Mutating a minibinder against a Burkholderia RHS protein

A surface that mixes charged and hydrophobic side chains poses a chemical problem: a binder must cover the nonpolar patches without stranding charges away from water. The site considered here, on an RHS repeat-associated core domain-containing protein from Burkholderia, was of this kind. Every structure and binding effect described below was computed, not measured.

Target sequence: MHYNRYRYYDPNSGRFICKDPIGLAGGLNLYQYVPNPVQWTDPTGLTRCCCPSLLPGEGDVGKYRDLKRAGSTGDNLTPHHIPSDAYMEGIGVPNYTRGDGVSINMEMPSTGGRHRQTSSYGTSPDLTMTPRDVLAQDIRDARRIYQRQNCYTSKIRAGLQQVIAQNKAQYPSTFGKGQ

Starting binder sequence: DIAERQEKALEEVKKLFKEGKIEELLIVALKEFDELERSEMDKEDFEFGERMIKVLEFNVKNASPKDKKLIKIALMAYQGFIEFAKEVKRLFDQ

Predicted starting complex, target first:
Amino acid sequence: MHYNRYRYYDPNSGRFICKDPIGLAGGLNLYQYVPNPVQWTDPTGLTRCCCPSLLPGEGDVGKYRDLKRAGSTGDNLTPHHIPSDAYMEGIGVPNYTRGDGVSINMEMPSTGGRHRQTSSYGTSPDLTMTPRDVLAQDIRDARRIYQRQNCYTSKIRAGLQQVIAQNKAQYPSTFGKGQ
Amino acid sequence: DIAERQEKALEEVKKLFKEGKIEELLIVALKEFDELERSEMDKEDFEFGERMIKVLEFNVKNASPKDKKLIKIALMAYQGFIEFAKEVKRLFDQ
């Protein structure tokens, strides 16, 4: 995770804005915590950074197969299942298939992209967690990743809300009320 | 345990503000924020977040203009996350 290069670590000629709350002793990067401007509360006191790395189509939500079908070779996107495919299969969600799993397009993992940074990437799911708790945890994890890269835009926020809505609609016996 | 760590952090933030150690305050508050983001967000986690928000609001109100800007970063991080986590719960309950 890093700041925009122009603002943070360019050499002497590019480092003319290192005085503001860019870093504290011990390496704390305060820019990672600045709220996205699309939050309900306006940010106060800080200049907001652009998200130069957000890809076209990143944050689109739908069934895994539909996102793959809508994509193109070389778009650098991978649909990320939320909850993971391994979890949904592991708890035996009725009528679930990998292709139907609700997903959000994320920067592909091959170059260390945002999909690779998810807590579920390359890990076995905790099948003892309730479906609602896993879904909520994965949503918060995705928010964290985008927030820390100053890419938590209104599109990403709306996408994460759609992940919840679509899971409830597609798997009501799994994600319905009564947690 | 987690509850003891959270309680200690609340007291430490209050202490560091009184001592004028704002950089150390931010390190403590934001390390606990990172833990909160990864937590299960049970009842105690929500209560901790709300309590930290109140502590940070008091600190902002009573801080110098320079320190106010820094503490607001932590305050807004907690506020934004807690508001998001509450919305997630509401969306499940619809």
């Amino acid at each position: 995770m890093h700041y925009n290069r122009y603002r943070y670590y360019d050499p002497n000629s590019g480092r003319f804005i290192c005085k503001d709350p860019i870093g504290l002793a011990g390496g704390l990067n305060l820019y990672q915590y600045v709220p996205n401007p699309v939050q309900w509360t306006d940010p106060t006191g800080l200049t907001r950074c652009c998200c130069p790395s957000l890809l076209p189509g990143e944050g689109d939500v739908g069934k895994y197969r539909d996102l793959k079908r809508a994509g193109s070779t070389g778009d650098n996107l991978t649909p990320h299942h939320i909850p993971s495919d391994a979890y949904m299969e592991g708890i035996g969600v009725p009528n679930y298939t990998r292709g139907d799993g609700v997903s959000i397009n994320m920067e592909m993992p091959s170059t260390g992209g945002r999909h690779r940074q998810t807590s579920s990437y390359g890990t076995s799911p905790d099948l003892t967690m309730t479906p609602r708790d896993v879904l909520a945890q994965d949503i918060r994890d995705a928010r964290r990743i985008y927030q820390r890269q100053n890419c938590y835009t209104s599109k990403i926020r709306a996408g994460l809300q759609q992940v919840i809505a679509q899971n409830k609609a597609q798997y009501p016996s799994t994600f319905g009320k009564g947690q | 345990d987690i509850a003891e760590r959270q309680e200690k952090a609340l007291e430490e933030v209050k202490k560091l503000f009184k001592e004028g150690k704002i950089e150390e305050l931010l390190i403590v508050a934001l390390k606990e924020f990172d833990e909160l983001e990864r937590s299960e967000m049970d009842k105690e986690d929500f209560e901790f977040g709300e309590r930290m928000i109140k502590v940070l609001e008091f600190n902002v109100k009573n801080a110098s203009p320079k320190d106010k800007k820094l503490i607001k970063i932590a305050l807004m991080a907690y506020q934004g996350f807690i508001e998001f986590a509450k919305e997630v719960k509401r969306l499940f309950d619809q």

The 94-residue binder faced the target mainly with its second and fourth helices. Each mutant was made from the best design so far, called the incumbent, and compared with it.

1. The first mutant carried lysine in place of Glu40 and proline in place of Lys69. Glu40, in a binder loop, had made a backbone hydrogen bond with target Arg140, while Lys69, in helix 4, had no lasting contact. In this variant, predicted recognition of the target was better, and both mutations were kept. Lys40 only grazed Arg140, Pro69 made no steady contact, and binder Ile27 gained packing against target Leu24. Neither mutation could be credited separately.

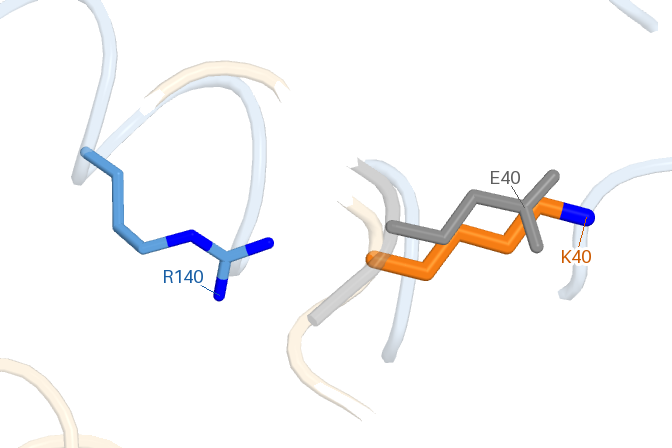
Lysine (orange) in place of binder Glu40 (gray), with target Arg140 in blue. Here and below, any dashes link polar atoms that lie close in one sampled model; the text follows the consensus of the predictions, so the two can differ.

2. Glutamate was put in place of Phe81, a helix 4 residue that lay against target Arg140. Modelled recognition was poorer than in the incumbent, which was retained. Glu81 formed salt bridges with target Arg140 and Arg143, but binder Phe84 lost contact with target Tyr152. The new ion pairs may not have repaid the cost of taking a carboxylate out of water.

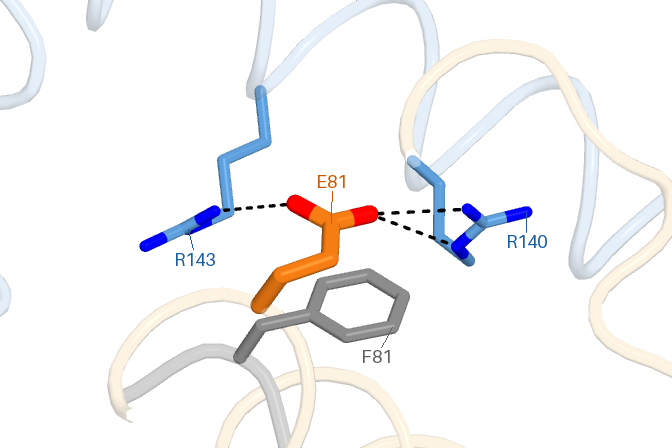
Glutamate in place of Phe81, with target Arg140 and Arg143.

3. Helix 2 received phenylalanine in place of Glu23 and tyrosine in place of Phe33. The old residues had rested on target Leu24 and Tyr33, respectively. On this prediction, the pair would leave binding much the same, and it was not adopted. Phe23 merely brushed target Tyr8, while the new tyrosine still met target Tyr33, suggesting that either aromatic ring could serve there.

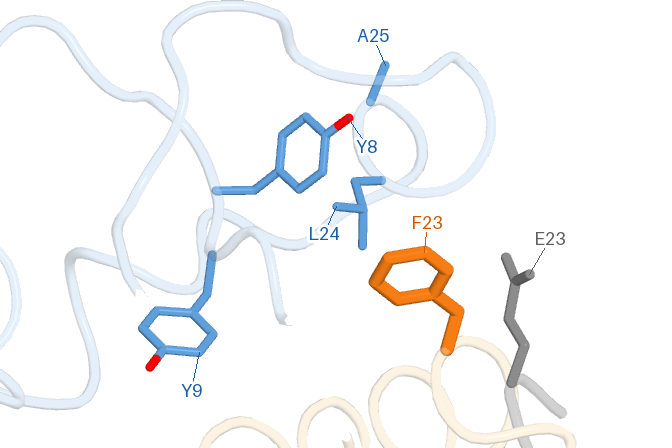
Phenylalanine in place of Glu23, with target Tyr8, Tyr9, Leu24 and Ala25.

4. Aspartate was tried in place of Lys40, which lightly touched target Arg140. When binding was computed, the mutation hurt it, so lysine stayed. Asp40 made only glancing contact with target Gln137 and Arg140, and binder Arg38 lost a backbone hydrogen bond to Gln137. The short acid apparently gained little from a nearby arginine with which it formed no salt bridge.

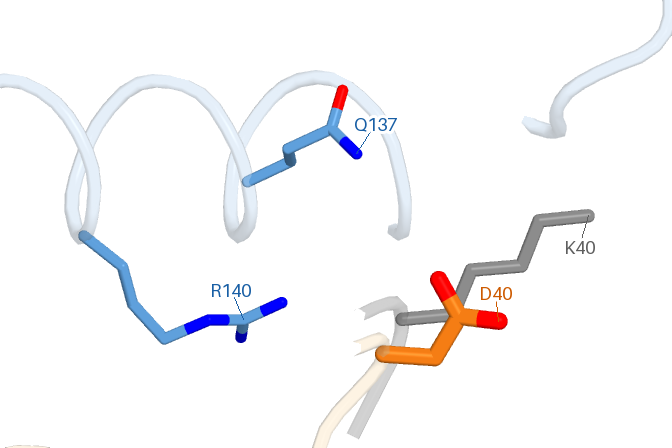
Aspartate in place of Lys40, with target Gln137 and Arg140.

5. This mutant combined glutamine in place of Leu26 with tyrosine in place of Leu91. In helix 2, Leu26 had touched target Leu30; in helix 4, Leu91 had lain against target Gln161 and Ile164, with a backbone hydrogen bond to Lys168. Given both mutations, the binder was expected to bind far worse, and they were dropped. No reliable bound arrangement emerged. Added polarity at 26 or added bulk at 91 could have been responsible.

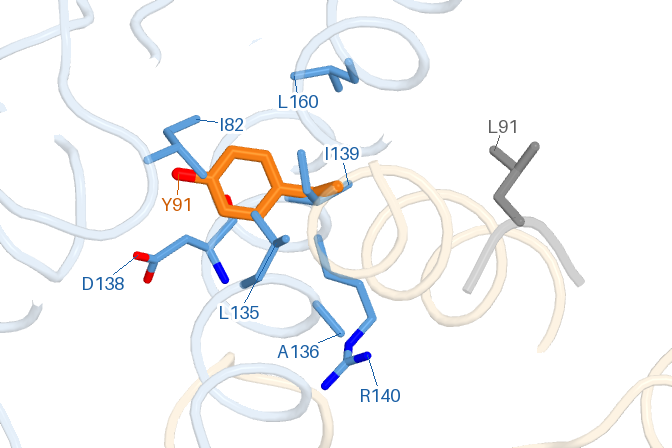
Tyrosine in place of Leu91, overlaid on the incumbent's pose, with target residues including Leu135, Ile139 and Leu160.

6. Leucine was put in place of Asp34, a helix 2 residue that packed against and hydrogen-bonded to target Tyr33 and formed a salt bridge with target Arg148. Relative to the incumbent, predicted binding deteriorated sharply, and aspartate remained. The mutant could not be placed on the target with confidence. Leucine's side chain can supply neither polar interaction, which probably explained the loss.

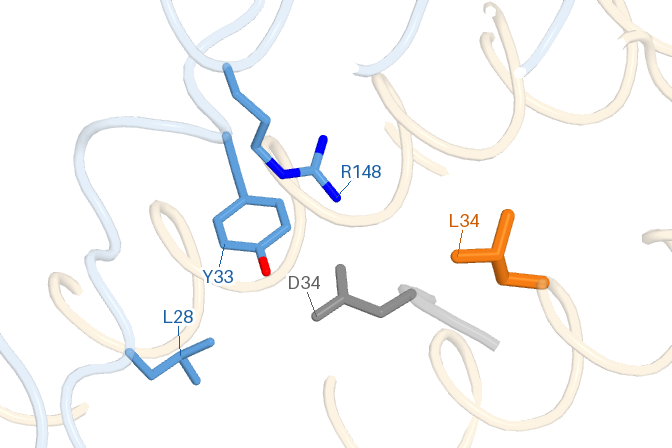
Leucine in place of Asp34, overlaid on the incumbent's pose, with target Leu28, Tyr33 and Arg148.

7. Methionine was tried in place of Glu87, which barely reached target Arg157 and Gln161 from helix 4. In this variant, computed recognition was better, and it became the incumbent. Met87 settled against Gln161, binder Glu83 gained a salt bridge with Arg157, and binder Phe84 reached target Leu160. A flexible, uncharged side chain may have let this stretch of helix sit more snugly.

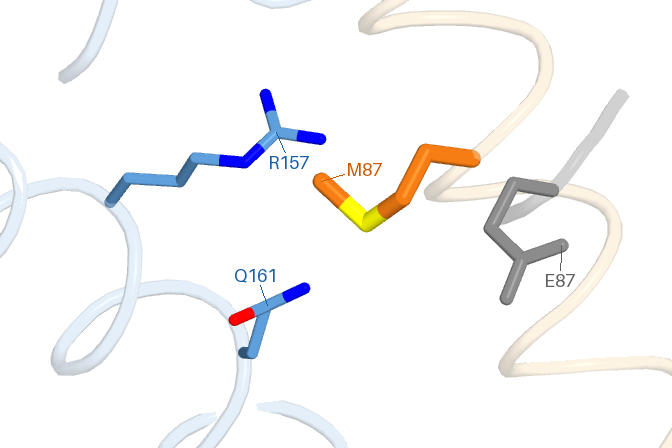
Methionine in place of Glu87, with target Arg157 and Gln161.

8. Helix 2 received tryptophan in place of Glu37, which had formed salt bridges with target Arg143 and Arg148 and leaned on Arg144. Predicted recognition was far poorer than in the incumbent, and the mutation was discarded. Trp37 lay against target Asp141 and Arg144 and made a backbone hydrogen bond with Arg140. Both salt bridges vanished, as did that between binder Asp34 and Arg148, so the bulky ring probably disrupted a network of charges.

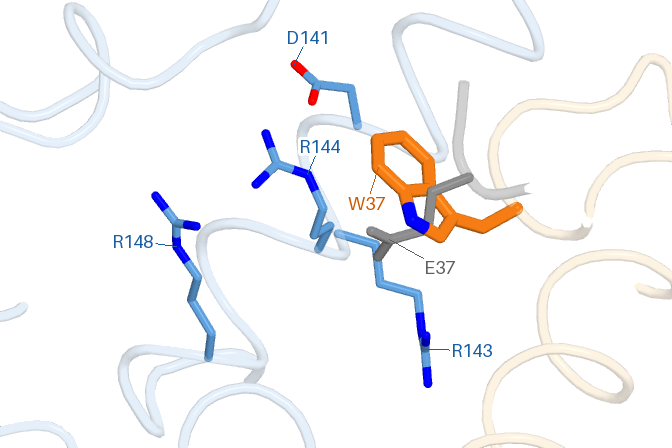
Tryptophan in place of Glu37, with target Asp141, Arg143, Arg144 and Arg148.

9. Asparagine was put in place of Phe81, removing the ring that rested on target Arg140. On this prediction, binding would be about the same, and the incumbent stood. Asn81 only skimmed target Arg143. The ring thus seemed dispensable, and the earlier penalty for glutamate more likely arose from its charge.

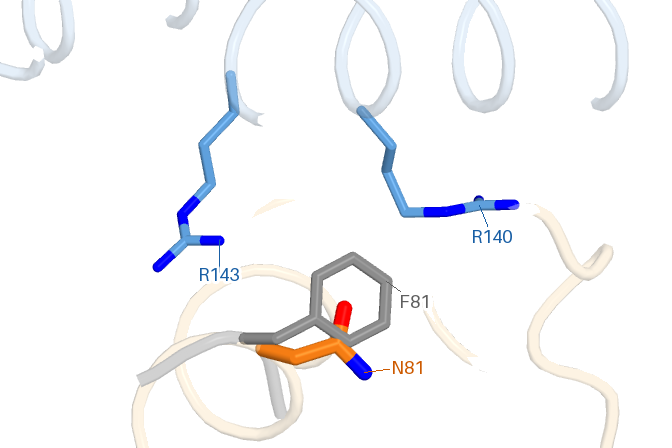
Asparagine in place of Phe81, with target Arg140 and Arg143.

10. Tyrosine was tried in place of Met41, a loop residue lying against target Arg140. The mutation neither clearly helped nor hurt computed binding and was not kept. Tyr41 held the same contact, suggesting that either large side chain could cover this part of the arginine.

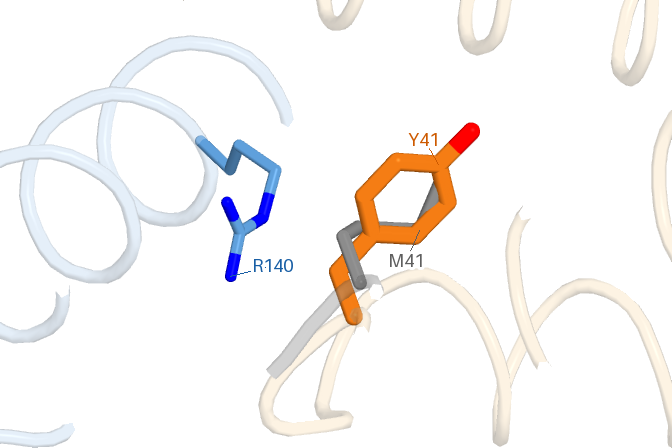
Tyrosine in place of Met41, with target Arg140.

11. Helix 4 received tyrosine in place of Gln79, which had scarcely touched target Pro43. With this mutation, the binder was expected to bind much as before, so glutamine remained. Tyr79 packed against target Leu46, and binder Met87 against target Arg157, but these added contacts apparently brought little net benefit.

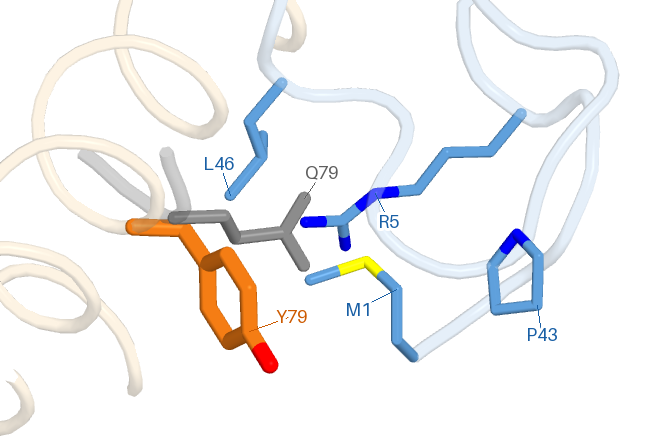
Tyrosine in place of Gln79, with target Met1, Arg5, Pro43 and Leu46.

12. This mutant paired phenylalanine in place of Glu23 with methionine in place of Phe84. Glu23 had touched target Leu24, while Phe84, in helix 4, nestled among target Ile139, Arg140, Arg143, Tyr152 and Leu160. Relative to the incumbent, modelled binding deteriorated greatly, and neither mutation was kept. Phe23 met target Tyr6, and Met84 failed to reach Tyr152 and Leu160. Since Phe23 had been tolerated in mutant 3, position 84 was the likelier cause.

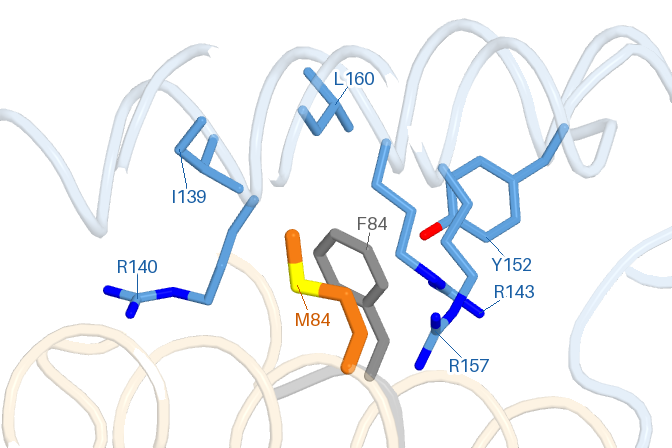
Methionine in place of Phe84, with target residues including Ile139, Tyr152 and Leu160.

13. Leucine was put in place of Ala77, which touched target Tyr33 from helix 4. In this variant, predicted recognition was intact but no better, and alanine stayed. Leu77 kept that contact, while binder Leu26, Ile27 and Lys40 each lost one, perhaps offsetting any benefit from the larger side chain.

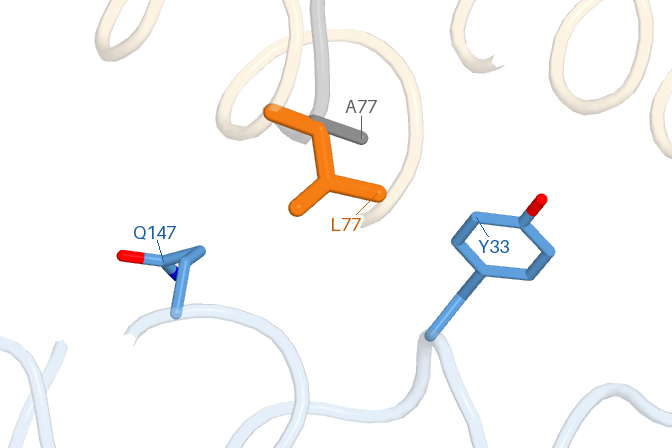
Leucine in place of Ala77, with target Tyr33 and Gln147.

14. Leucine was tried in place of Phe92, near the end of helix 4. Phe92 had contacted target Arg132, Leu135, Ala136 and Ile164, with a backbone hydrogen bond to Lys168. Computed recognition was improved over the incumbent, and the mutation was carried forward. Leu92 exchanged packing against Arg132 for a backbone hydrogen bond and kept the other contacts, while binder Met87 reached target Arg157. The smaller hydrophobic residue may have fitted this patch more easily.

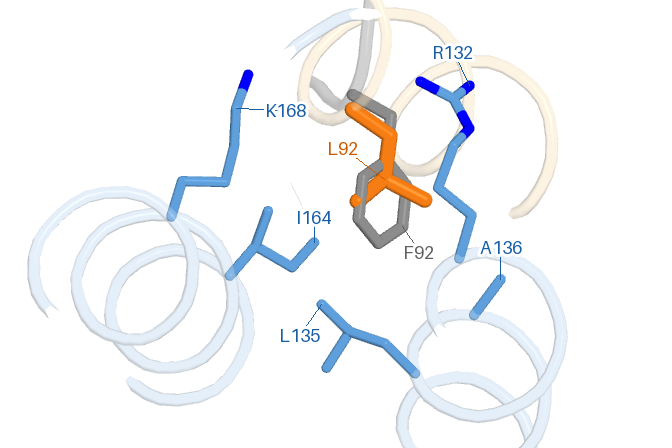
Leucine in place of Phe92, with target Arg132, Leu135, Ala136, Ile164 and Lys168.

15. Glutamine was put in place of Phe84, whose ring spanned target Ile139, Arg140, Arg143, Tyr152 and Leu160. On this prediction, the mutation would make binding much weaker, and it was rejected. Of those partners, Gln84 retained only Arg143. A polar amide was probably a poor substitute for a broad nonpolar ring in this pocket.

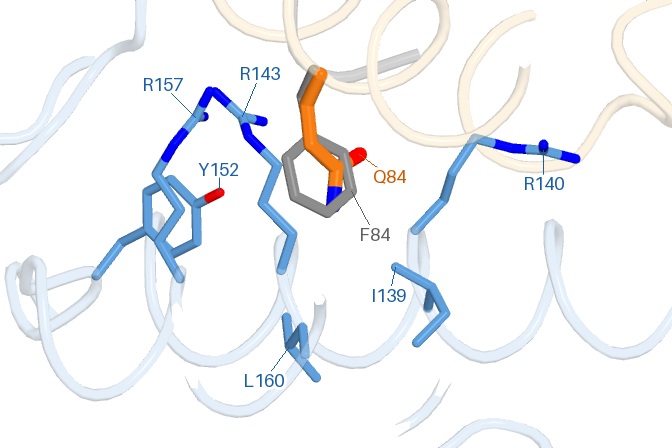
Glutamine in place of Phe84, with target residues including Ile139, Arg143 and Tyr152.

16. Helix 2 received histidine in place of Ile27, which by then only grazed target Leu28. The mutation made little difference to modelled binding, and isoleucine was retained. His27 packed more fully against Leu28, which suggested that this contact carried little weight.

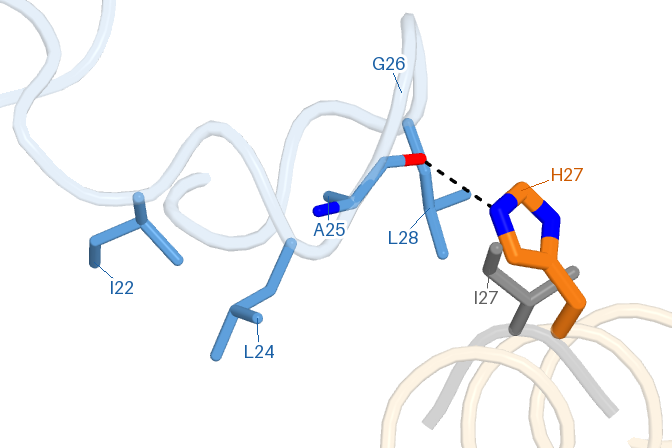
Histidine in place of Ile27, with target residues including Leu24 and Leu28.

17. This mutant carried arginine in place of Phe33 and valine in place of Phe84. The first ring had rested on target Tyr33, and the second had filled its pocket. Given both mutations, the binder was expected to bind far worse, and the incumbent stood. Arg33 still touched Tyr33 but brought its charge close to target Arg143, the only partner left to Val84. Repulsion and lost packing may both have contributed.

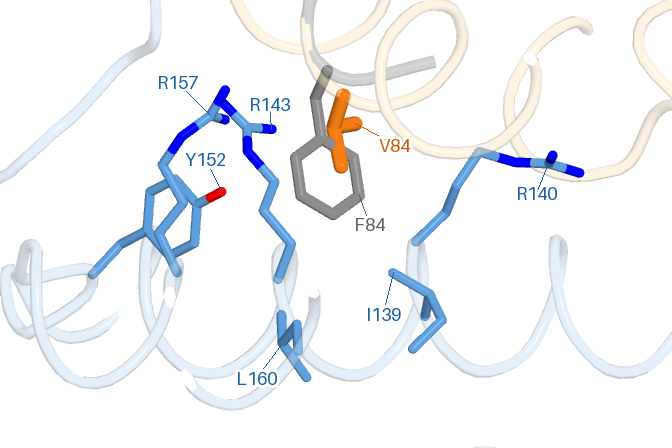
Valine in place of Phe84, with target residues including Ile139, Arg143 and Leu160.

The best design overall was mutant 14, which carried Lys40, Pro69, Met87 and Leu92. Its interface was modelled with confidence, and its predicted binding was far better than that of the starting design.

Final binder sequence: DIAERQEKALEEVKKLFKEGKIEELLIVALKEFDELERSKMDKEDFEFGERMIKVLEFNVKNASPKDKPLIKIALMAYQGFIEFAKMVKRLLDQ

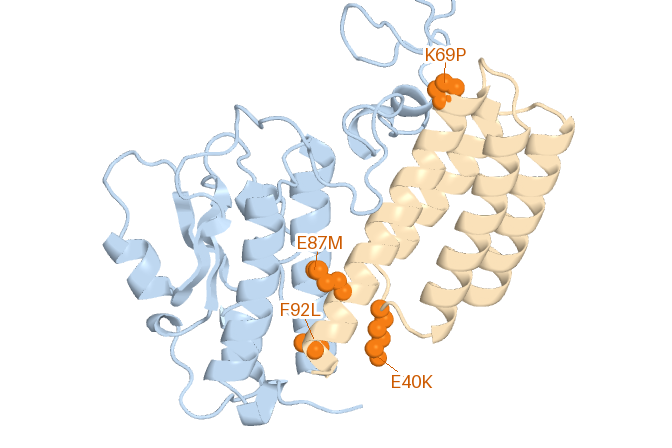
The final complex, with the target in pale blue, the binder in pale orange and the side chains that differ from the start as orange spheres.

The predictions favored a binder with a hydrophobic face on helix 4 and well-placed acids on helix 2. On helix 4, they called for phenylalanine at 84 in the pocket lined by target Ile139, Tyr152 and Leu160, methionine over glutamate at 87, and leucine over phenylalanine at 92, with Val88 and Leu91 also covering target Ile164. On helix 2, they favored Asp34 and Glu37 paired with target Arg148, and Asp34 hydrogen-bonded to target Tyr33. Lysine was preferred to aspartate at binder position 40, whereas positions 27, 41, 77 and 79 each tolerated the one alternative tried.

The changes to avoid were nonpolar replacements for those two acids, loss of the ring at 84, glutamine at 26 together with tyrosine at 91, and glutamate at 81. Although the site was rich in arginine, simply adding an acid beside one did not improve predicted binding.